Q: What are the target and the starting design, and how do they sit together?

A: The target is an Fe2OG dioxygenase domain-containing protein from a flowering plant.

Target: MVVTSFSESPMATQADCDRLGELKAFDETKAGVKGLVDAGVSQVPRIFIQPPDDFTTGDTKFSFPVIDLQDMNTDPARRKEIVDMVRDASETWGFFNVVNHGISVTVLEEMKDGVRRFYEQDTEVKKQYYSRDLERKVVYNSNFDLYKAPAANWRDTFYFLMAPQPPDPQELPPAFRDILIEYKDEVMKLGFKLLELISEALGLKANHLKDMDCAEGLAMLCHYYPACPQPELTMGTTKHADNDFLTVLLQDEIGGLQVLHQDQWVDVPPMPGALVINIGDLLQLITNDRFKSVEHRVLASHKGPRVSVACFFSTALLPSLKLYGPIKELLSEENPPKYREITVRDFVAYFNAKGLDGTSALEHFKL

Starting 80-residue minibinder: SVENAKYELSFLELAAMQYMGQYGLDGYPEPQDLLEQIFDLPEESVSEEDEEVLEELIEKVKELIKELKEEIEEILDENQ

Predicted complex (target, then binder):
């Protein structure tokens, strides 16, 4: 196989050795991207440099969906309107803002303040949480796929596996422990509420997706995107689709989140008091492609830091090998199943092996 | 308890697969194959599963994780 060997030229092999050493040096600082900025780095290190790409803001002619949940449980006509709007957004954008969702602005702001408070502590305090130990439920690091991805992202992440078996509260960082627990409880309630709306949007009973265990597991990722000296060279988060059922995202006012809509990158506008909702790959799979898991990315910026809290809903990381496939009630001779049945474990394993390489994991599981 | 053992096994198996994926390791048995012997038993009954078998599988996955971590450290130290 002659053509395959061209990719392993001596120059490429030497560049790979240099890259690994640079990745290891960065990782061993245990200070992440914030540590680089604190040290006054004026040029983005080459491990973060993305291939040339169009990082500009997309066309603004599109109106990003906003769905007001006011009166969803007290006015049947309003609930029907909300369900219709959820259906439309899920079939097209795969993304929408929600307002009047039941989580107070005070809780949202305190959660963002808590994330900032942690990251802005002295490095020696943060280092105690820095780890690549995948057997932990509470892990702070920079780029979970640092050694696999073709380029590192300009972002640090604090990972919390919060359901179904949350960590002992004392394992949570004191800087924002209380608000982290409160926000987790509030977002779990919202997740169940959203699954009701999504089930009804599919023409199913309100409890259908909850009874499929689509929100039994919760991972919370608290991201910190420092101001970048050369944002045109890197990404805050490389383009991807989510490997869960449903994501609830809290973002701040900085912006930079973009979704791929009709082959254009469209800004998701920051909206005070709102939460961003998006469909994950597992939900697209079980809806037989009816609801869309849409690619999205986060631009790096001169402005910062940007903080976000992403809540990923999935099954309860599995006392069993529960199989997920296209929901039978949605199938017909005109709409046959497009995917094989899978376990969430197999999907997540494939996703992790694949990494954030800009392609869809769903194609692997098609019939 | 059986439920705690099932959760721990699933959690460790996921961790093992993540170690393999995030560092591109080959040649290791897939942890799912170990679990299939227990969860694919011919009876679908909700009766208690064998906790001793689950604990034995937990120890095997822990050993696998230890081996994966050693391989990762060698790879990172050799700059390959």
């Amino acid at each position: 196989m002659v053509v395959t060997s061209f990719s392993e030229s001596p120059m490429a092999t030497q560049a790979d050795c240099d890259r690994l050493g640079e990745l290891k040096a960065f990782d061993e600082t245990k200070a992440g991207v914030k540590g680089l900025v604190d040290a006054g780095v004026s040029q983005v290190p080459r491990i973060f440099i993305q291939p040339p790409d169009d990082f500009t803001t997309g066309d603004t002619k599109f109106s990003f969906p906003v769905i007001d949940l006011q009166d969803m449980n007290t006015d049947p006509a309003r609930r029907k309107e909300i369900v219709d709007m959820v259906r439309d957004a899920s079939e097209t954008w795969g993304f929408f803002n929600v307002v009047n969702h039941g989580i107070s602005v005070t809780v949202l702001e305190e959660m963002k303040d808590g994330v900032r408070r942690f990251y802005e502590q002295d490095t020696e305090v943060k280092k105690q949480y820095y780890s690549r130990d995948l057997e932990r439920k509470v892990v702070y690091n920079s780029n979970f796929d640092l050694y696999k991805a073709p380029a590192a992202n300009w972002r640090d992440t604090f990972y919390f596996l919060m359901a179904p078996q949350p960590p002992d509260p004392q394992e949570l960082p004191p800087a924002f422990r209380d608000i982290l627990i409160e926000y987790k409880d509030e977002v779990m309630k919202l997740g169940f509420k959203l699954l009701e709306l999504i089930s009804e949007a599919l023409g199913l009973k309100a409890n259908h997706l909850k009874d499929m265990d689509c929100a039994e597991g919760l991972a919370m990722l608290c991201h910190y995107y420092p101001a970048c000296p050369q944002p045109e060279l890197t990404m805050g988060t490389t383009k991807h689709a989510d490997n869960d059922f449903l994501t609830v995202l809290l973002q701040d006012e900085i912006g930079g989140l973009q979704v791929l809509h009709q082959d254009q990158w469209v800004d998701v506008p920051p909206m005070p008091g709102a939460l961003v909702i998006n469909i994950g790959d597992l939900l697209q799979l079980i809806t037989n492609d009816r609801f869309k898991s849409v690619e999205h990315r986060v631009l790096a910026s001169h402005k910062g830091p940007r903080v976000s809290v992403a809540c990923f809903f999935s099954t309860a990381l599995l006392p069993s090998l529960k199989l997920y496939g296209p929901i039978k009630e949605l199938l017909s001779e005109e709409n046959p199943p497009k995917y094989r049945e899978i376990t969430v474990r197999d999907f997540v394993a494939y996703f992790n092996a694949k990494g954030l390489d800009g392609t869809s994991a769903l194609e692997h599981f098609k019939l | 308890s059986v439920e705690n053992a099932k959760y721990e096994l699933s959690f460790l198996e996921l961790a093992a697969m993540q170690y393999m994926g995030q560092y591109g390791l080959d040649g290791y048995p897939e942890p799912q194959d170990l679990l299939e012997q227990i969860f694919d038993l011919p009876e679908e009954s909700v009766s208690e599963e064998d906790e001793e078998v689950l604990e034995e599988l937990i120890e095997k996955v822990k050993e696998l994780i230890k081996e994966l971590k050693e391989e990762i450290e060698e790879i990172l130290d050799e700059n390959q």

Every structure and outcome here is computed, not measured. The binder's first helix lies across the target's Leu134, Leu317 and Arg345. Its second helix reaches target Pro319 and Leu321, and its third forms salt bridges with target Asp133, Glu135 and Lys24. Each trial mutates the incumbent, the best design so far.

Q: Would I regret ordering S10F+E13D?

A: Not really; predicted binding is about unchanged. In the first helix, Phe10 adds target Pro319 to serine's contacts, and the shorter Asp13 still pairs with target Arg345. The binder shifts and loses polar links to target Glu135 and Lys24, perhaps offsetting any gain. The start remains the incumbent.

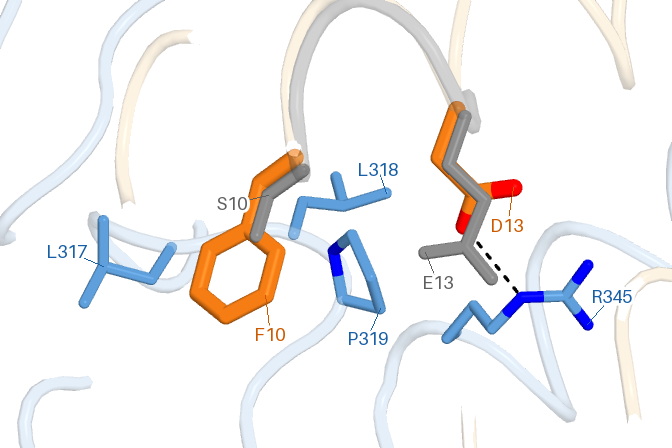
S10F+E13D beside target Leu317, Leu318, Pro319 and Arg345, with old side chains gray, new ones orange and target residues blue. Each close-up shows one of several predicted models, with close polar atoms joined by dashes; the description keeps to bonds found in a majority of the models.

Q: If I drop Q18I+N79F from the panel, do I miss a better binder?

A: No, predicted binding declines. Ile18 keeps target Asn352 and adds Leu134, while Phe79, in the tail, settles against target Cys17 and Leu20. The binder moves and its Gln22 leaves target Phe144, so extra hydrophobic contact may come at the expense of fit. Neither mutation is kept.

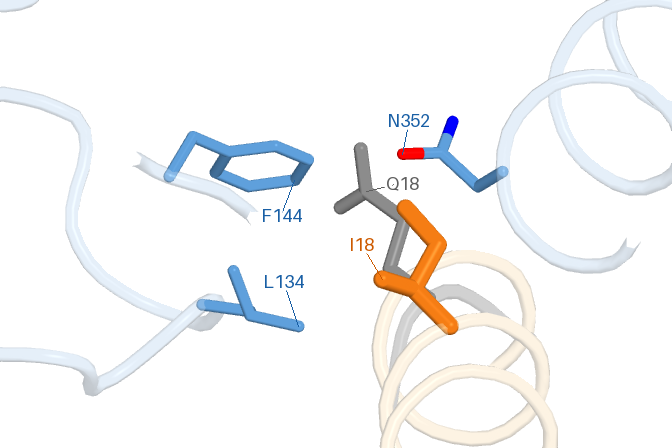
Q18I with target Leu134, Phe144 and Asn352.

Q: Consider M17I+Q22M. Does it raise, lower or preserve binding?

A: It raises predicted binding, making this the incumbent. Ile17 trades methionine's contact with target Arg345 for Val348 and Asn352, retaining Ala349. Met22 meets target Phe144 as glutamine did, but its nonpolar chain plausibly suits the ring better. Either mutation could be responsible.

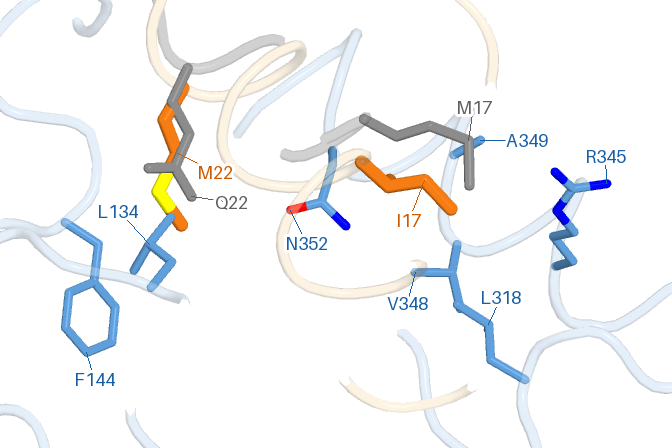
M17I+Q22M among target Leu134, Phe144, Leu318, Arg345, Val348, Ala349 and Asn352.

Q: How does M20F+G24D bind compared with the incumbent?

A: More tightly in the model, so both mutations carry forward. Met20 has no stable partner, whereas Phe20 hydrogen-bonds through its backbone to target Lys148, a role binder Gly21 gives up. In the adjoining loop, Asp24 rests against that lysine, which glycine only grazes. Binder Met22 also gains target Arg132 and Leu134, suggesting that this end of the helix seats better.

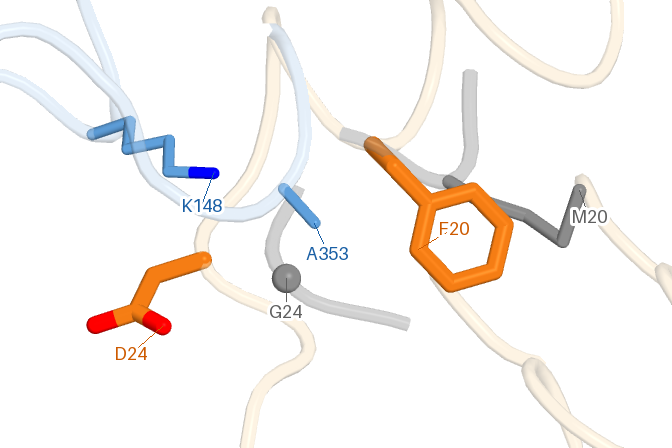
M20F+G24D with target Lys148 and Ala353.

Q: How would F20Y+D77N change the interaction?

A: It is predicted to weaken it, so the incumbent stands. Tyr20 loses the backbone bond to target Lys148, and neutral Asn77, in the third helix, reduces a salt bridge with target Lys24 to a hydrogen bond. Binder Ile17 also slips off target Val348 and Asn352. Any of these losses could contribute.

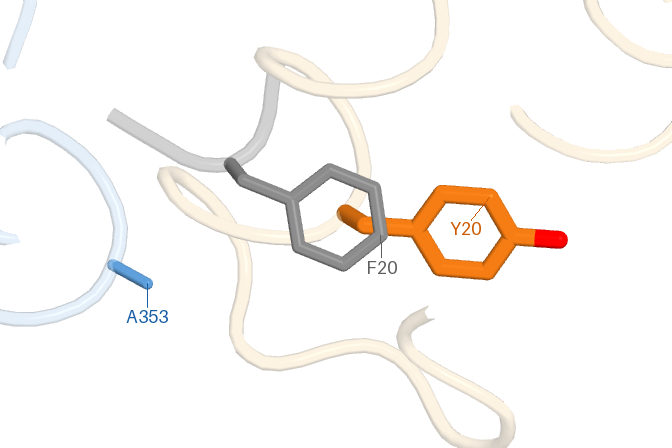
F20Y near target Ala353.

Q: Is N4H+Y7M+F20D an order I'd regret?

A: Probably; predicted binding is far worse, and it is discarded. In the incumbent, Asn4 hydrogen-bonds to target Gln165, Tyr7 lies against target Pro164 and Gln165, and Phe20's backbone holds target Lys148. The variant cannot be placed reliably, so contacts cannot explain the result, though both ends of the first helix change at once.

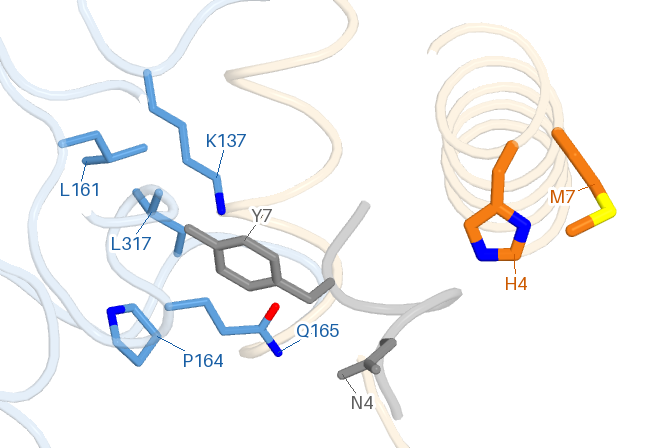
Y7M and N4H, laid onto the incumbent's pose, with target Lys137, Leu161, Pro164, Gln165 and Leu317.

Q: Would leaving out A15R+L76A mean missing a better binder?

A: No, predicted binding falls steeply, and the incumbent stays. Ala15 nestles against target Leu134 and Glu135; Arg15 keeps only Leu134, and the hydrogen bonds from binder Tyr19 and Phe20 disappear. Ala76 replaces a lightly engaged leucine and makes a backbone bond to target Lys24. Crowding by arginine seems the likelier cause, though it is not tested alone.

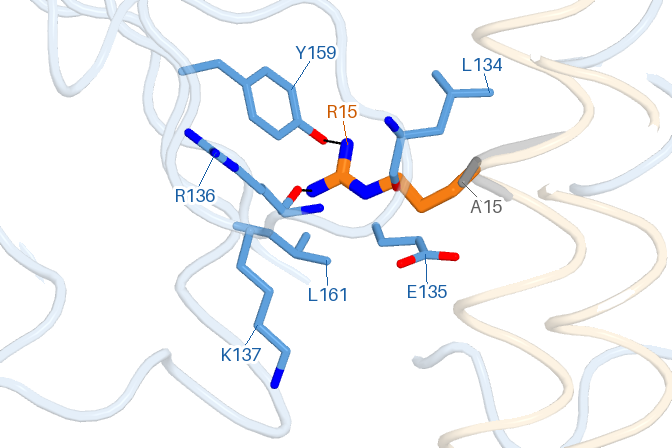
A15R with target Leu134, Glu135, Arg136, Lys137, Tyr159 and Leu161.

Q: Does S10A+E43D raise, lower or preserve binding?

A: It lowers predicted binding and is set aside. Without serine's hydroxyl, Ala10 loses a hydrogen bond to the backbone of target Leu318. In the second helix, Glu43 touches target Leu321 and pairs with Arg345, but the shorter Asp43 holds neither as the binder shifts.

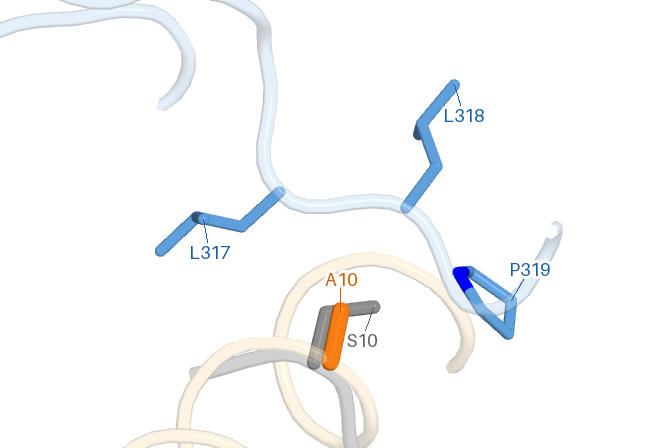
S10A beside target Leu317, Leu318 and Pro319.

Q: Describe how Y23E+L76Y binds relative to the incumbent.

A: Far more weakly, by prediction, so it is not adopted. Binder Tyr23 lies against target Tyr147, which binder Leu76 also brushes. Glutamate removes an aromatic partner there while tyrosine adds bulk nearby. Either might disrupt the fit, but the model finds no dependable arrangement to inspect.

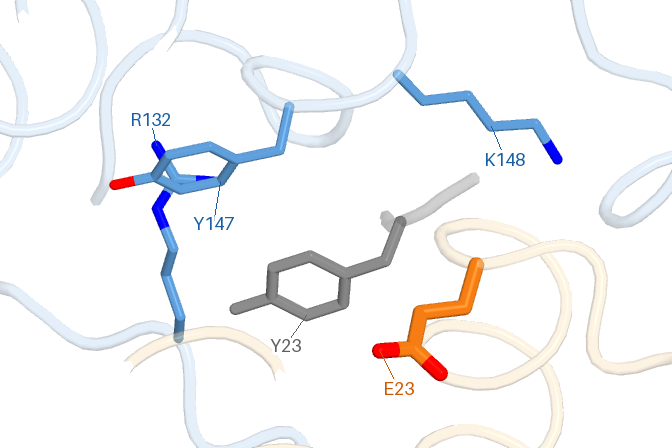
Y23E, laid onto the incumbent's pose, with target Arg132, Tyr147 and Lys148.

Q: What would P42V+E43D+N79G do to the interaction?

A: It is expected to strengthen it, and all three carry forward. Val42 reaches target Pro319, where proline has no lasting contact, and binder Val46 joins it. Removing proline may also steady the second helix. This time Asp43 keeps target Leu321 and Arg345, so its effect seems to depend on context. Gly79, like asparagine, hardly engages the target.

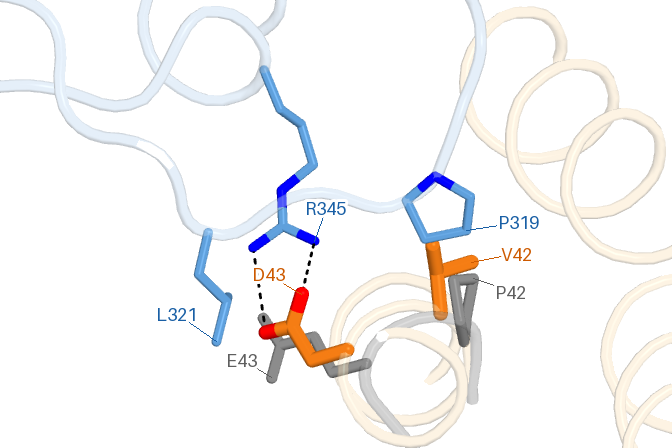
E43D and P42V with target Pro319, Leu321 and Arg345.

Q: Would I regret ordering Y7A+S10A?

A: Not really; modelled binding is much the same, and the incumbent stays. Ala7 gives up tyrosine's broad contact with target Lys137, Pro164, Gln165 and Leu317. Ala10 loses the bond to target Leu318 but fits against Leu317, Leu318 and Pro319. Both original side chains appear dispensable here, despite their contacts.

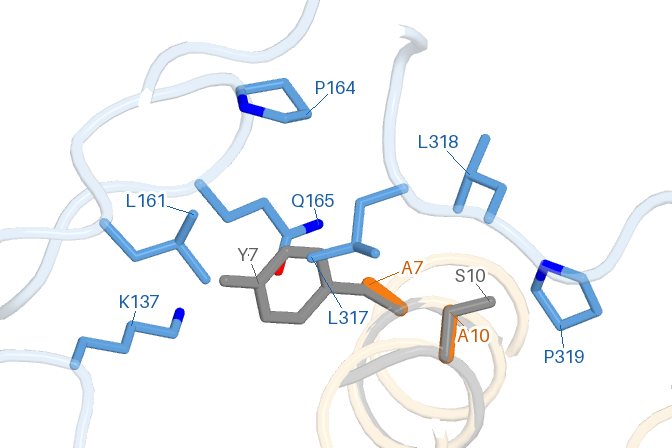
Y7A+S10A with target Lys137, Leu161, Pro164, Gln165, Leu317, Leu318 and Pro319.

Q: If I drop Y19R+D24E, do I miss a better binder?

A: No, it is predicted to bind about equally, so nothing changes. Arg19 still lies against target Leu134 but exchanges tyrosine's bond to that residue's backbone for a salt bridge with target Glu135, apparently an even trade. Glu24 preserves aspartate's charge and its contact with target Lys148.

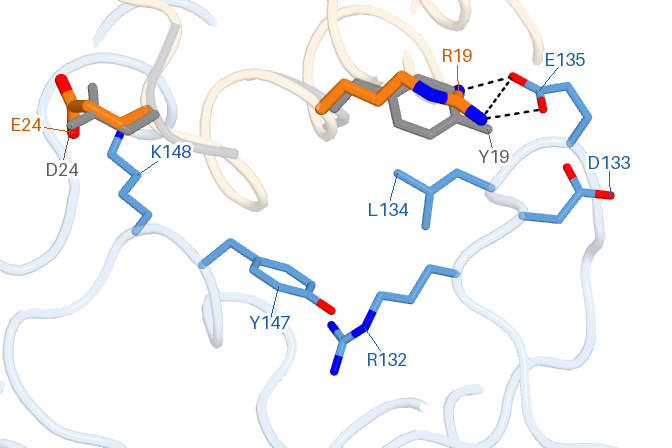
Y19R+D24E with target Arg132, Asp133, Leu134, Glu135, Tyr147 and Lys148.

Q: Consider L14K+L76M+D77F. Does binding rise, fall or hold?

A: It holds in the prediction, leaving the incumbent in place. Lys14 touches target Leu317 as leucine does, presumably through its hydrocarbon stem. Met76 loses a backbone bond to target Lys24 and loosens from Tyr147. Phe77, replacing a now weakly engaged aspartate, covers target Leu20, Lys24 and Tyr147, perhaps compensating.

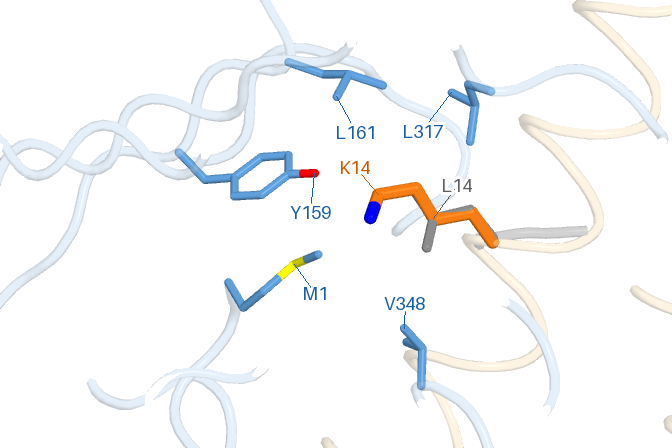
L14K with target Met1, Tyr159, Leu161, Leu317 and Val348.

Q: How does S10V+L12V compare with the incumbent?

A: Its computed binding is similar, and it is not carried forward. Val10 trades serine's hydrogen bond for nonpolar contact extending to target Pro319, while binder Leu14 leaves target Leu317. Position 12 only skims target Glu135 with either side chain, so probably matters little.

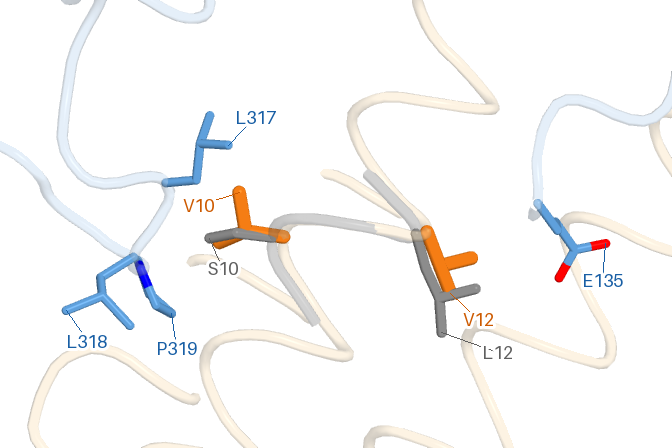
S10V+L12V with target Glu135, Leu317, Leu318 and Pro319.

Q: How would E13W+M22F change the interaction?

A: It would weaken it, according to the model. Trp13 spreads over target Arg345, Val348 and Ala349 but forfeits glutamate's salt bridge to Arg345. Phe22 keeps target Leu134 and Phe144, exchanging Arg132 for Asp145. The lost charge pair or a ring less adaptable than methionine could explain it. Neither is kept.

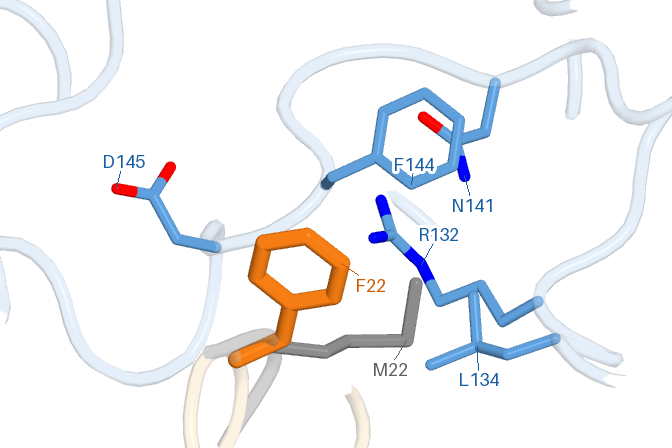
M22F with target Arg132, Leu134, Asn141, Phe144 and Asp145.

Q: Which design is best overall?

A: The one combining M17I+Q22M, M20F+G24D and P42V+E43D+N79G. It is predicted to bind far better than the start, with a confidently modelled interface.

Final design: SVENAKYELSFLELAAIQYFGMYDLDGYPEPQDLLEQIFDLVDESVSEEDEEVLEELIEKVKELIKELKEEIEEILDEGQ

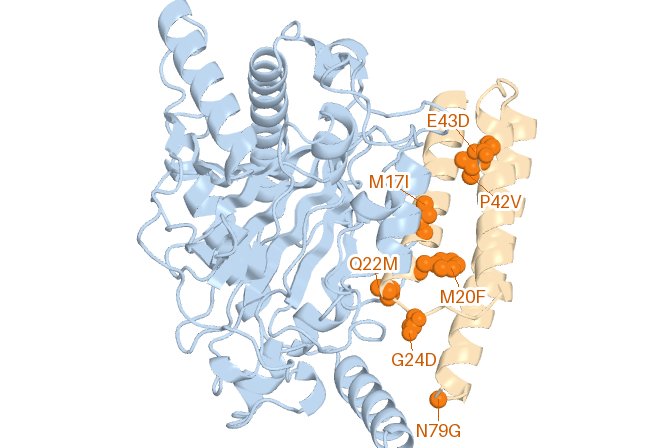
The final complex, with the target pale blue, the binder pale orange and side chains differing from the start as orange spheres.

Q: What does this target want from a binder?

A: The predictions favor a close-fitting first helix, although every mutation comes paired or grouped, so individual roles are inferred. Binder position 15 suits a small residue beside target Leu134, 17 a branched hydrophobe by target Val348 and Ala349, and 22 a flexible nonpolar chain by target Phe144. Binder Phe20 and an acid at 24 meet target Lys148, while Tyr23 meets target Tyr147.

Acids at binder positions 13 and 43 complement target Arg345, and Val42 adds contact with target Pro319. Binder Phe11 and Lys69 engage the loop around target Glu135 but are never varied. Binder positions 7, 10, 12, 14 and 19 tolerate some substitution.

The predictions argue against bulk at 15, polar replacements for Phe20, an acid at 23, and large rings at both 13 and 22. Added contacts alone are a poor guide to predicted binding.